# Side-chain replacements in a minibinder against a bacterial radical SAM core domain-containing protein

Target, a bacterial radical SAM core domain-containing protein: MYANTRNILGKSLDELIQLREAGLGILYLGIESGDDELLTWMRKGATAAEMTEAGRKVTEAGIKLSVTVLLGIGGAGKSMEHARATGKLLSTIDPDYVGALTVMIVKGTPLYDLQQQGTFNLPSPFEILSELAEMLSHTEMTRGLFFANHASNYLPVRVRMPAERDEAVEMIRKFVSEGDVSSLKPEGIRRL

Starting binder: NSKYEGSSATIEIFLFDDSALVIIYAKNANGNTAAVSAQYYYSDDDDDDSYKEQRKFINRLYDGLMKEGLLSEKRIKKILRGIAKFLF

Backbone model:
């Protein structure tokens, strides 16, 4: 796991520029969260500061940077802390692209076991959308695209930064609010 | 003049936790395009098998690019040396 951040940190700026000149147009890097406690917990092997240094070196070399973050990785309990810390990390990196992915709980993984034991609670779909809105509201990007493919898919998100950020946040939060209202009224229970 | 005059290549590298995926887009002067890709999975063991897997990865990209015929062999080798220096 350290290998991806180490690959970048272990190269000089001149070495990255040479790779760009050889044709490297874009580098995709998983950062997952800006919360150092979560990064340690998931054994990412890099701190937010280290990922900032790596990401800024890539963009300084003139290589486009796309980063991936994981929605829901903090569970219901750390959802908002994760969102805010990650928005801050993304702002300090200032990548060309952000892809927000919803964490998947797969049988046979440690996260699955923690959920079965009740020590990890995956946020609900509406909680995931609220997390996304909070993260996006804390994200400053001077250019590029922020997009999310996640399990809820109720609201496809593709945001041109910085111009469309605030409108997108408002739209997501409105959808979450209206969705809660519309799901509350089962009609016709009547006859059972 | 040369068959490959006006050709270009763009490289994308995806650094995952356990692997690296490389995609190379080739284009000639006539606008013909192709993409060739390979994925290298990191090993916990630093033994002779890691060099074999690195070679397989590089050879898959080389063979694919040679088969498409859009880039000169000299350029393909230069690209792959750069990728190998970055990853390995």
């Amino acid at each position: 796991m350290y290998a991806n951040t180490r690959n970048i940190l272990g190269k000089s700026l001149d070495e990255l520029i040479q790779l760009r000149e050889a044709g490297l147009g874009i580098l995709y890097l998983g950062i997952e969260s800006g919360d150092d406690e979560l990064l340690t917990w998931m054994r990412k092997g890099a701190t937010a500061a280290e990922m900032t240094e790596a990401g800024r070196k890539v963009t300084e070399a003139g290589i486009k940077l796309s980063v991936t973050v994981l929605l829901g990785i903090g569970g219901a309990g750390k959802s908002m802390e994760h969102a805010r810390a990650t928005g801050k990390l993304l702002s300090t990196i200032d990548p060309d692209y952000v892809g927000a992915l919803t964490v998947m709980i797969v049988k046979g993984t440690p996260l699955y076991d923690l959920q079965q034991q009740g020590t990890f609670n995956l946020p609900s779909p509406f909680e995931i959308l609220s997390e996304l809105a909070e993260m996006l509201s804390h994200t400053e990007m001077t250019r590029g695209l922020f997009f999310a493919n996640h399990a809820s898919n109720y609201l496809p998100v593709r945001v041109r930064m910085p111009a469309e950020r605030d409108e997108a946040v408002e739209m997501i939060r409105k959808f979450v609010s209206e969705g809660d209202v519309s799901s509350l009224k089962p009609e016709g229970i009547r006859r059972l | 003049n040369s068959k490959y005059e006006g050709s270009s290549a763009t490289i994308e590298i995806f650094l995952f936790d356990d692997s690296a995926l490389v995609i190379i887009y080739a284009k000639n002067a006539n606008g013909n395009t192709a993409a060739v890709s390979a994925q290298y999975y990191y090993s916990d063991d630093d033994d002779d098998d890691s060099y074999k897997e690195q070679r397989k990865f590089i050879n898959r990209l080389y063979d694919g690019l040679m088969k498409e015929g859009l880039l000169s062999e000299k350029r393909i080798k230069k690209i792959l040396r750069g990728i190998a220096k970055f990853l390995f």

All structures and binding outcomes described here were computed, and none was measured.

## Step 1: Ile13→Tyr

Binder Ile13, in the first strand, packed against target Leu24 and Leu27 and formed backbone hydrogen bonds with Ile26 and Tyr28. With tyrosine here, predicted binding was far weaker, and the replacement was discarded. No reliable complex was modelled; the large, polar-tipped ring probably did not fit against the leucines.

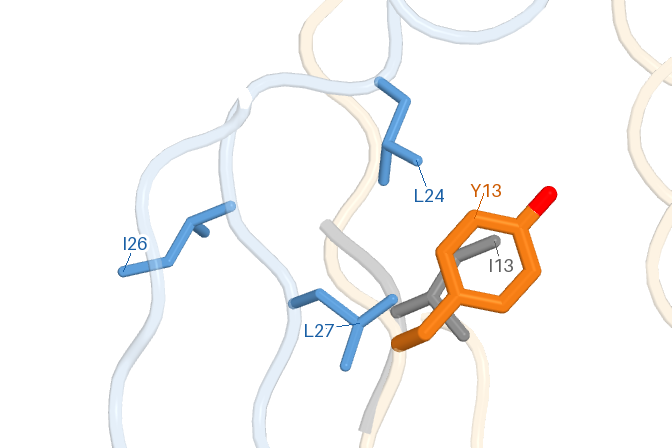
Ile13→Tyr beside target Leu24, Ile26 and Leu27, with the old side chain gray, the new one orange and target residues blue. Only one of the repeated predictions is pictured each time, with dashes for its possible hydrogen bonds; the text counts only contacts that most of the models share.

## Step 2: Phe86→Tyr

Phe86, in the binder's second helix, lay against target Asn7, Lys11, Leu16, Leu19 and Leu27. Tyrosine was strongly disfavored by the calculation and was not kept. The binder's placement became uncertain, possibly because the leucine-lined site could not accommodate a hydroxyl group.

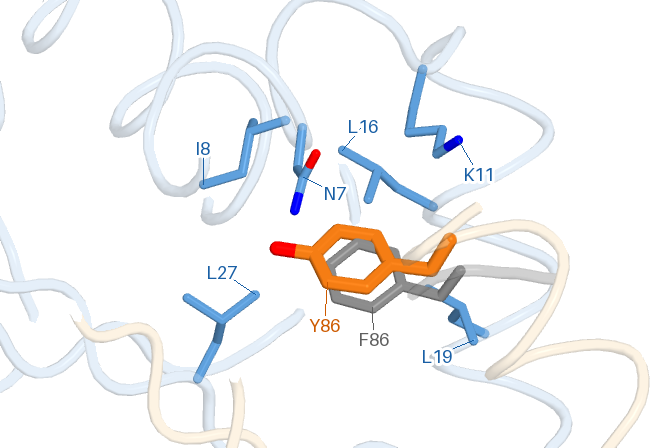
Phe86→Tyr with target Asn7, Ile8, Lys11, Leu16, Leu19 and Leu27.

## Step 3: Phe86→His

Histidine was next placed at the same binder position, facing the target's leucines. It was predicted to impair binding severely, so phenylalanine stayed. No dependable pose emerged, suggesting that a smaller, polar ring could not supply the hydrophobic packing.

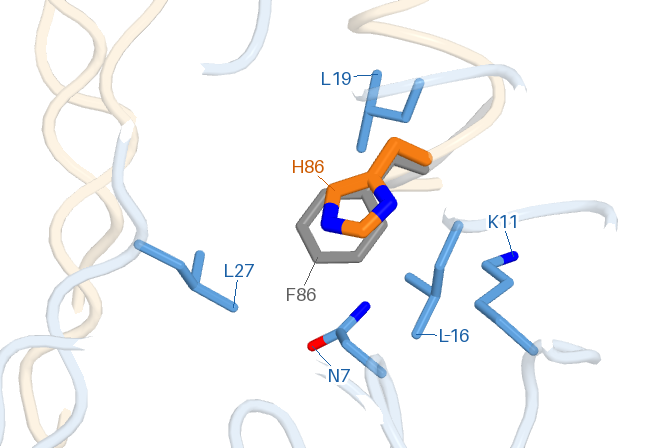
Phe86→His, overlaid on the parent pose, with target Asn7, Lys11, Leu16, Leu19 and Leu27.

## Step 4: Arg81→Ser

Arg81, also in the binder's second helix, had no persistent contact with the target. Serine left predicted binding essentially unchanged and was not adopted. It likewise made no lasting contact, consistent with a position outside the interface. Elsewhere, binder Tyr42 exchanged packing on target Ala3 for a hydrogen bond to Asn4.

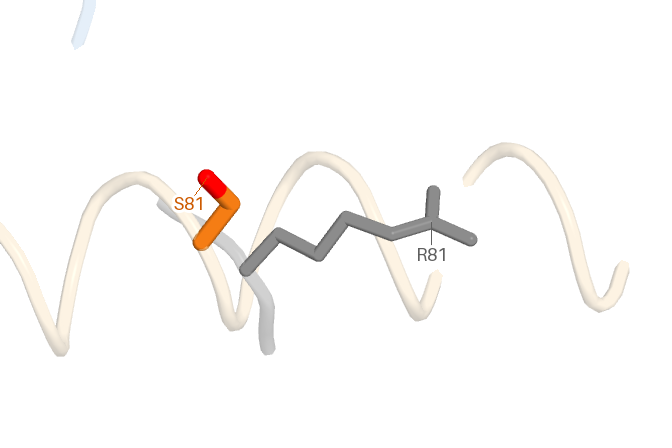
Arg81→Ser, with no target residue near enough to be drawn.

## Step 5: Leu15→Arg

Binder Leu15, in the first strand, packed against target Asn4, Ile8 and Leu27, while its backbone hydrogen-bonded to Tyr28. Arginine was computed to be highly unfavorable and was dropped. The complex could not be modelled with confidence, plausibly because a long, charged side chain had entered a compact, largely nonpolar site.

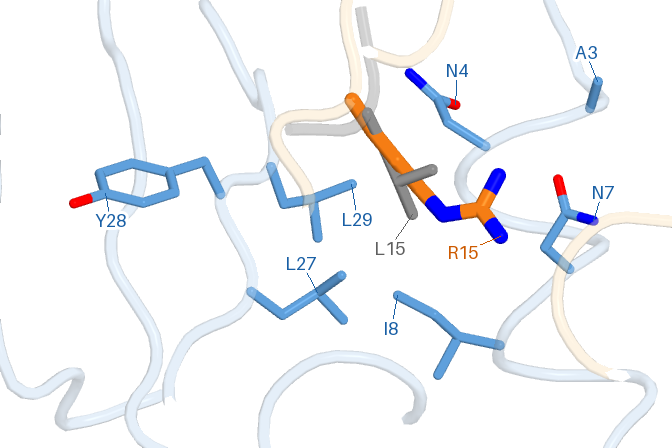
Leu15→Arg, overlaid on the parent pose, with target Ala3, Asn4, Asn7, Ile8, Leu27, Tyr28 and Leu29.

## Step 6: Leu15→Phe

Phenylalanine then replaced the same binder leucine, next to target Ile8 and Leu27. Predicted binding was much weaker, and leucine was retained. No trustworthy pose was obtained although the side chain remained hydrophobic, which pointed to a limit on size or shape.

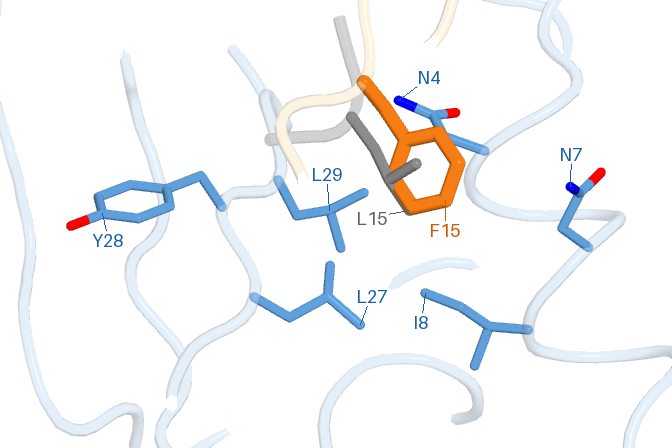
Leu15→Phe with target Asn4, Asn7, Ile8, Leu27, Tyr28 and Leu29.

## Step 7: Phe14→Gly

Binder Phe14 rested on target Tyr28 from the first strand. The calculation neither favored nor disfavored glycine, and the parent sequence stood. Gly14 only grazed Tyr28, while binder Tyr42 gained a hydrogen bond to target Asn4. The ring's packing apparently contributed little, or its loss was offset.

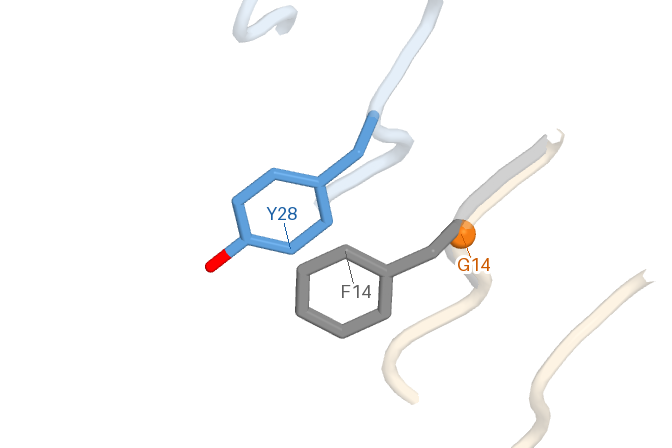
Phe14→Gly beside target Tyr28.

## Step 8: Phe86→Thr

Threonine was substituted for binder Phe86, whose ring contacted target Leu16, Leu19 and Leu27. The replacement was predicted to impair binding greatly and was set aside. The model gave no credible placement. Like tyrosine and histidine, threonine added polarity, and it probably also left much of the site empty.

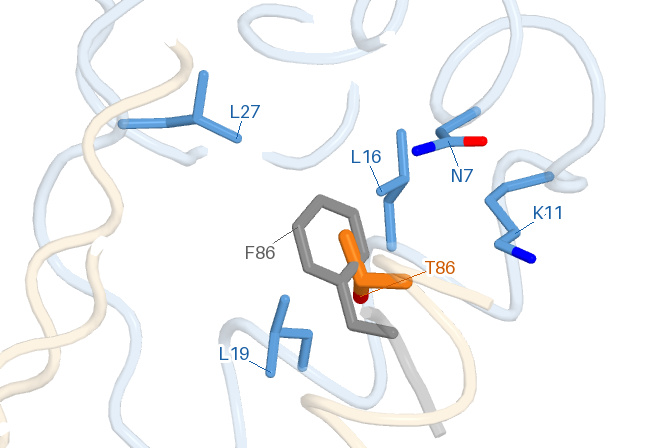
Phe86→Thr with target Asn7, Lys11, Leu16, Leu19 and Leu27.

## Step 9: Lys85→Glu and Leu87→Gln

In the binder's second helix, Lys85 hydrogen-bonded through its backbone to target Lys11, and Leu87 brushed Asn7. The pair was disfavored by the calculation and was not carried forward. The pose was unreliable. Charge reversal near target Glu15 or loss of the nonpolar leucine could have contributed, but neither replacement was tested alone.

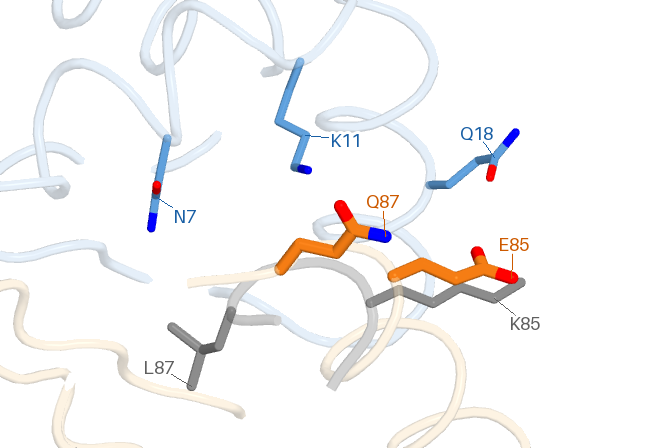
Lys85→Glu and Leu87→Gln with target Asn7, Lys11 and Gln18.

## Step 10: Thr10→Phe

Thr10, in the binder's first strand, made only marginal contact with target Gly23 and Gly25. Predicted binding was stronger with phenylalanine, and this variant became the parent sequence. Phe10 packed against Gly25 and Ile26, probably because a broad ring could cover the surface left open by glycine. Binder Glu12 also gained a hydrogen bond to target Tyr28, and binder Lys85 a salt bridge to target Glu15.

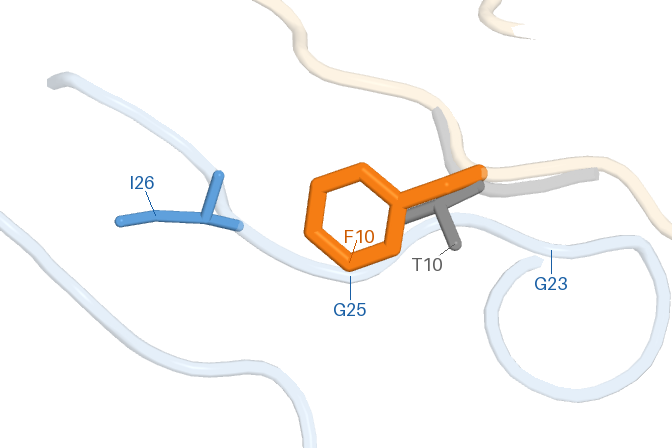
Thr10→Phe with target Gly23, Gly25 and Ile26.

## Step 11: Phe10→Glu

The binder's new Phe10, lying on target Gly25 and Ile26, was exchanged for glutamate. This was computed to be unfavorable, so Phe10 remained. Glu10 scarcely reached target Gly23, and the hydrogen bond and salt bridge gained in the previous step disappeared. Like threonine, glutamate seemed too polar to pack well on this patch.

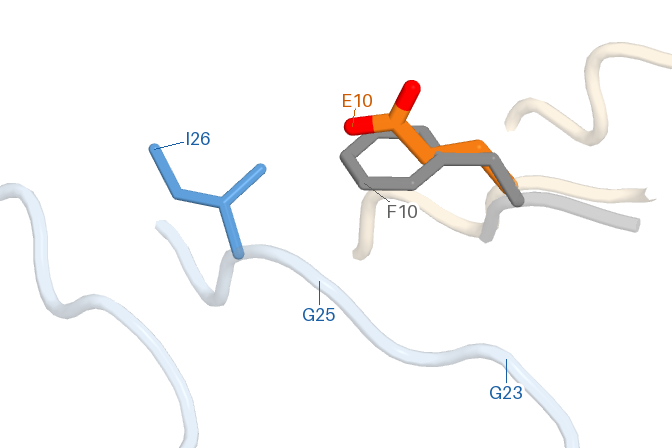
Phe10→Glu with target Gly23, Gly25 and Ile26.

## Step 12: Phe16→Tyr and Lys78→Tyr

Binder Phe16, in a loop, formed a backbone hydrogen bond to target Asn4, whereas Lys78, in the second helix, had no stable target contact. Together the replacements were predicted to improve binding, and both entered the parent sequence. Tyr16 touched Asn4 only lightly, while Tyr78 packed against target Ala22. This added nonpolar contact may have helped, but the two effects were not separated.

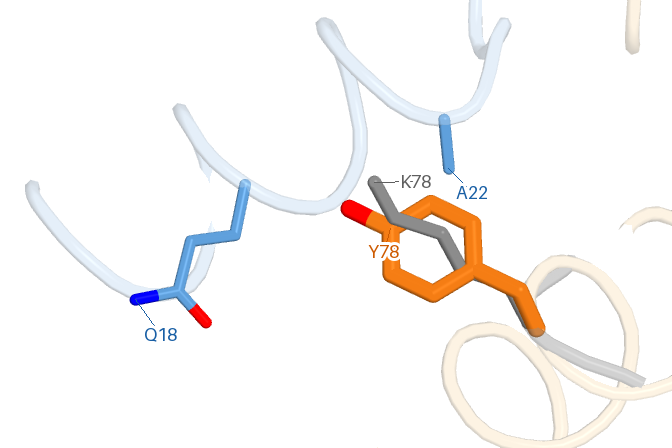
Lys78→Tyr with target Gln18 and Ala22.

## Step 13: Tyr16→Phe and Ser43→Thr

The binder loop residues Tyr16 and Ser43 made slight contact with target Asn4 and Met1, respectively. With both replaced, predicted binding was far weaker, and neither change was kept. No reliable complex was obtained. The faint original contacts did not explain so large an effect, and it could not be assigned to either replacement.

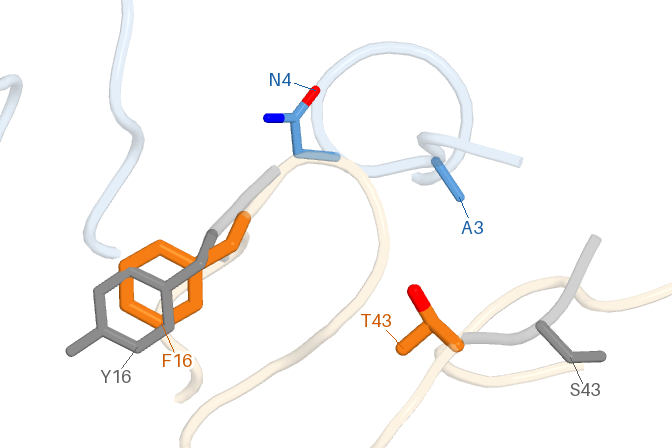
Tyr16→Phe and Ser43→Thr, overlaid on the parent pose, with target Ala3 and Asn4.

## Step 14: Leu15→Tyr

In the current parent sequence, binder Leu15 packed against target Asn4, Ile8, Leu27 and Leu29. The calculation strongly disfavored tyrosine, which was discarded. Tyr15 preserved that packing and the backbone bonding to target Tyr28, and added a hydrogen bond to Asn7. However, binder Asp17 lost its hydrogen bond to target Asn4, binder Asp44 its bond to the target's Met1 backbone, and binder Phe86 its packing on Asn7. As with arginine and phenylalanine, a side chain larger than leucine probably crowded the site.

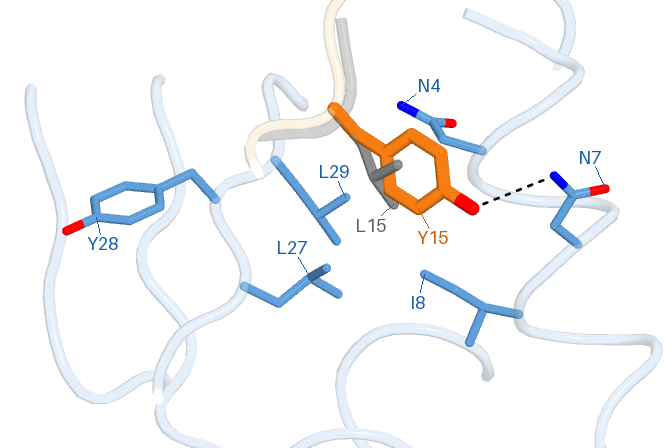
Leu15→Tyr with target Asn4, Asn7, Ile8, Leu27, Tyr28 and Leu29.

## Step 15: Gly82→Leu

Gly82, in the binder's second helix, only just reached target Leu19. Leucine was computed to be favorable and joined the parent sequence. It packed against target Gln18 and Leu19, although binder Tyr78 lost its packing on Ala22. Leucine likely filled a gap between the helices and may also have stabilized the binder's helix better than glycine.

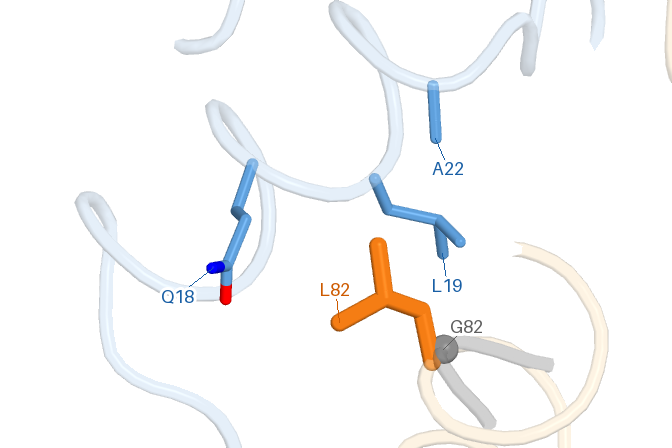
Gly82→Leu with target Gln18, Leu19 and Ala22.

## Step 16: Asn1→Ser

Asn1, at the binder's amino terminus, made no consistent contact with the target. Serine had no appreciable effect on predicted binding and was not retained. It too formed no lasting contact, as expected for a residue away from the interface.

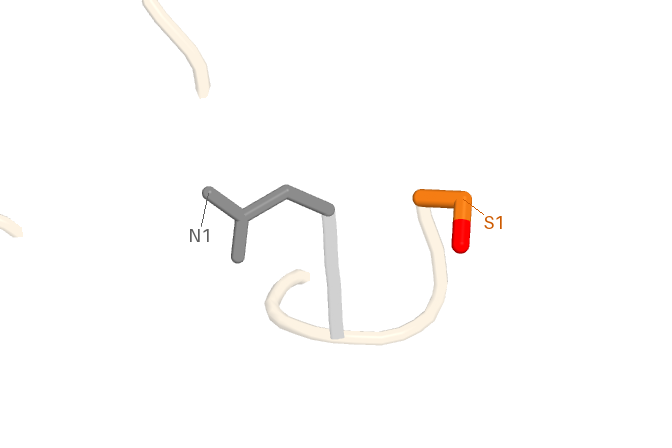
Asn1→Ser, with no target residue near enough to be drawn.

## Final design and target preferences

The best design carried Thr10→Phe, Phe16→Tyr, Lys78→Tyr and Gly82→Leu. Its interface was modelled with confidence, and its predicted binding was far stronger than that of the starting binder.

Final binder: NSKYEGSSAFIEIFLYDDSALVIIYAKNANGNTAAVSAQYYYSDDDDDDSYKEQRKFINRLYDGLMKEGLLSEKRIKYILRLIAKFLF

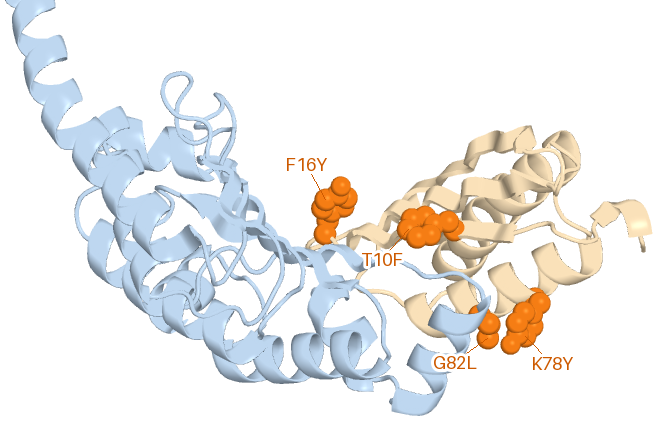
The final complex, with the target pale blue, the binder pale orange and side chains that differ from the start as orange spheres.

The predictions favored a binder strand whose Ile11, Ile13 and Leu15 paired through their backbones with the target segment from Gly23 to Tyr28. Along that strand they favored an aromatic ring at position 10, over target Gly25 and Ile26, and compact aliphatic side chains at positions 13 and 15. At the polar margin, binder Glu12 hydrogen-bonded to target Tyr28, and binder Asp17 bonded to target Asn4 and formed a salt bridge with Lys44, though neither position was varied.

In the binder's second helix, the calculation favored phenylalanine at position 86, against target Ile8, Leu16, Leu19 and Leu27, and leucine at position 82, against Gln18 and Leu19. Binder Tyr78, finally hydrogen-bonded to target Gln18, was favored only as part of a pair with Tyr16. Positions 1, 14 and 81 tolerated the replacements tried. The predictions argued against bulkier side chains at positions 13 and 15, a negative charge at position 10, and added polarity at position 86, even a single hydroxyl group.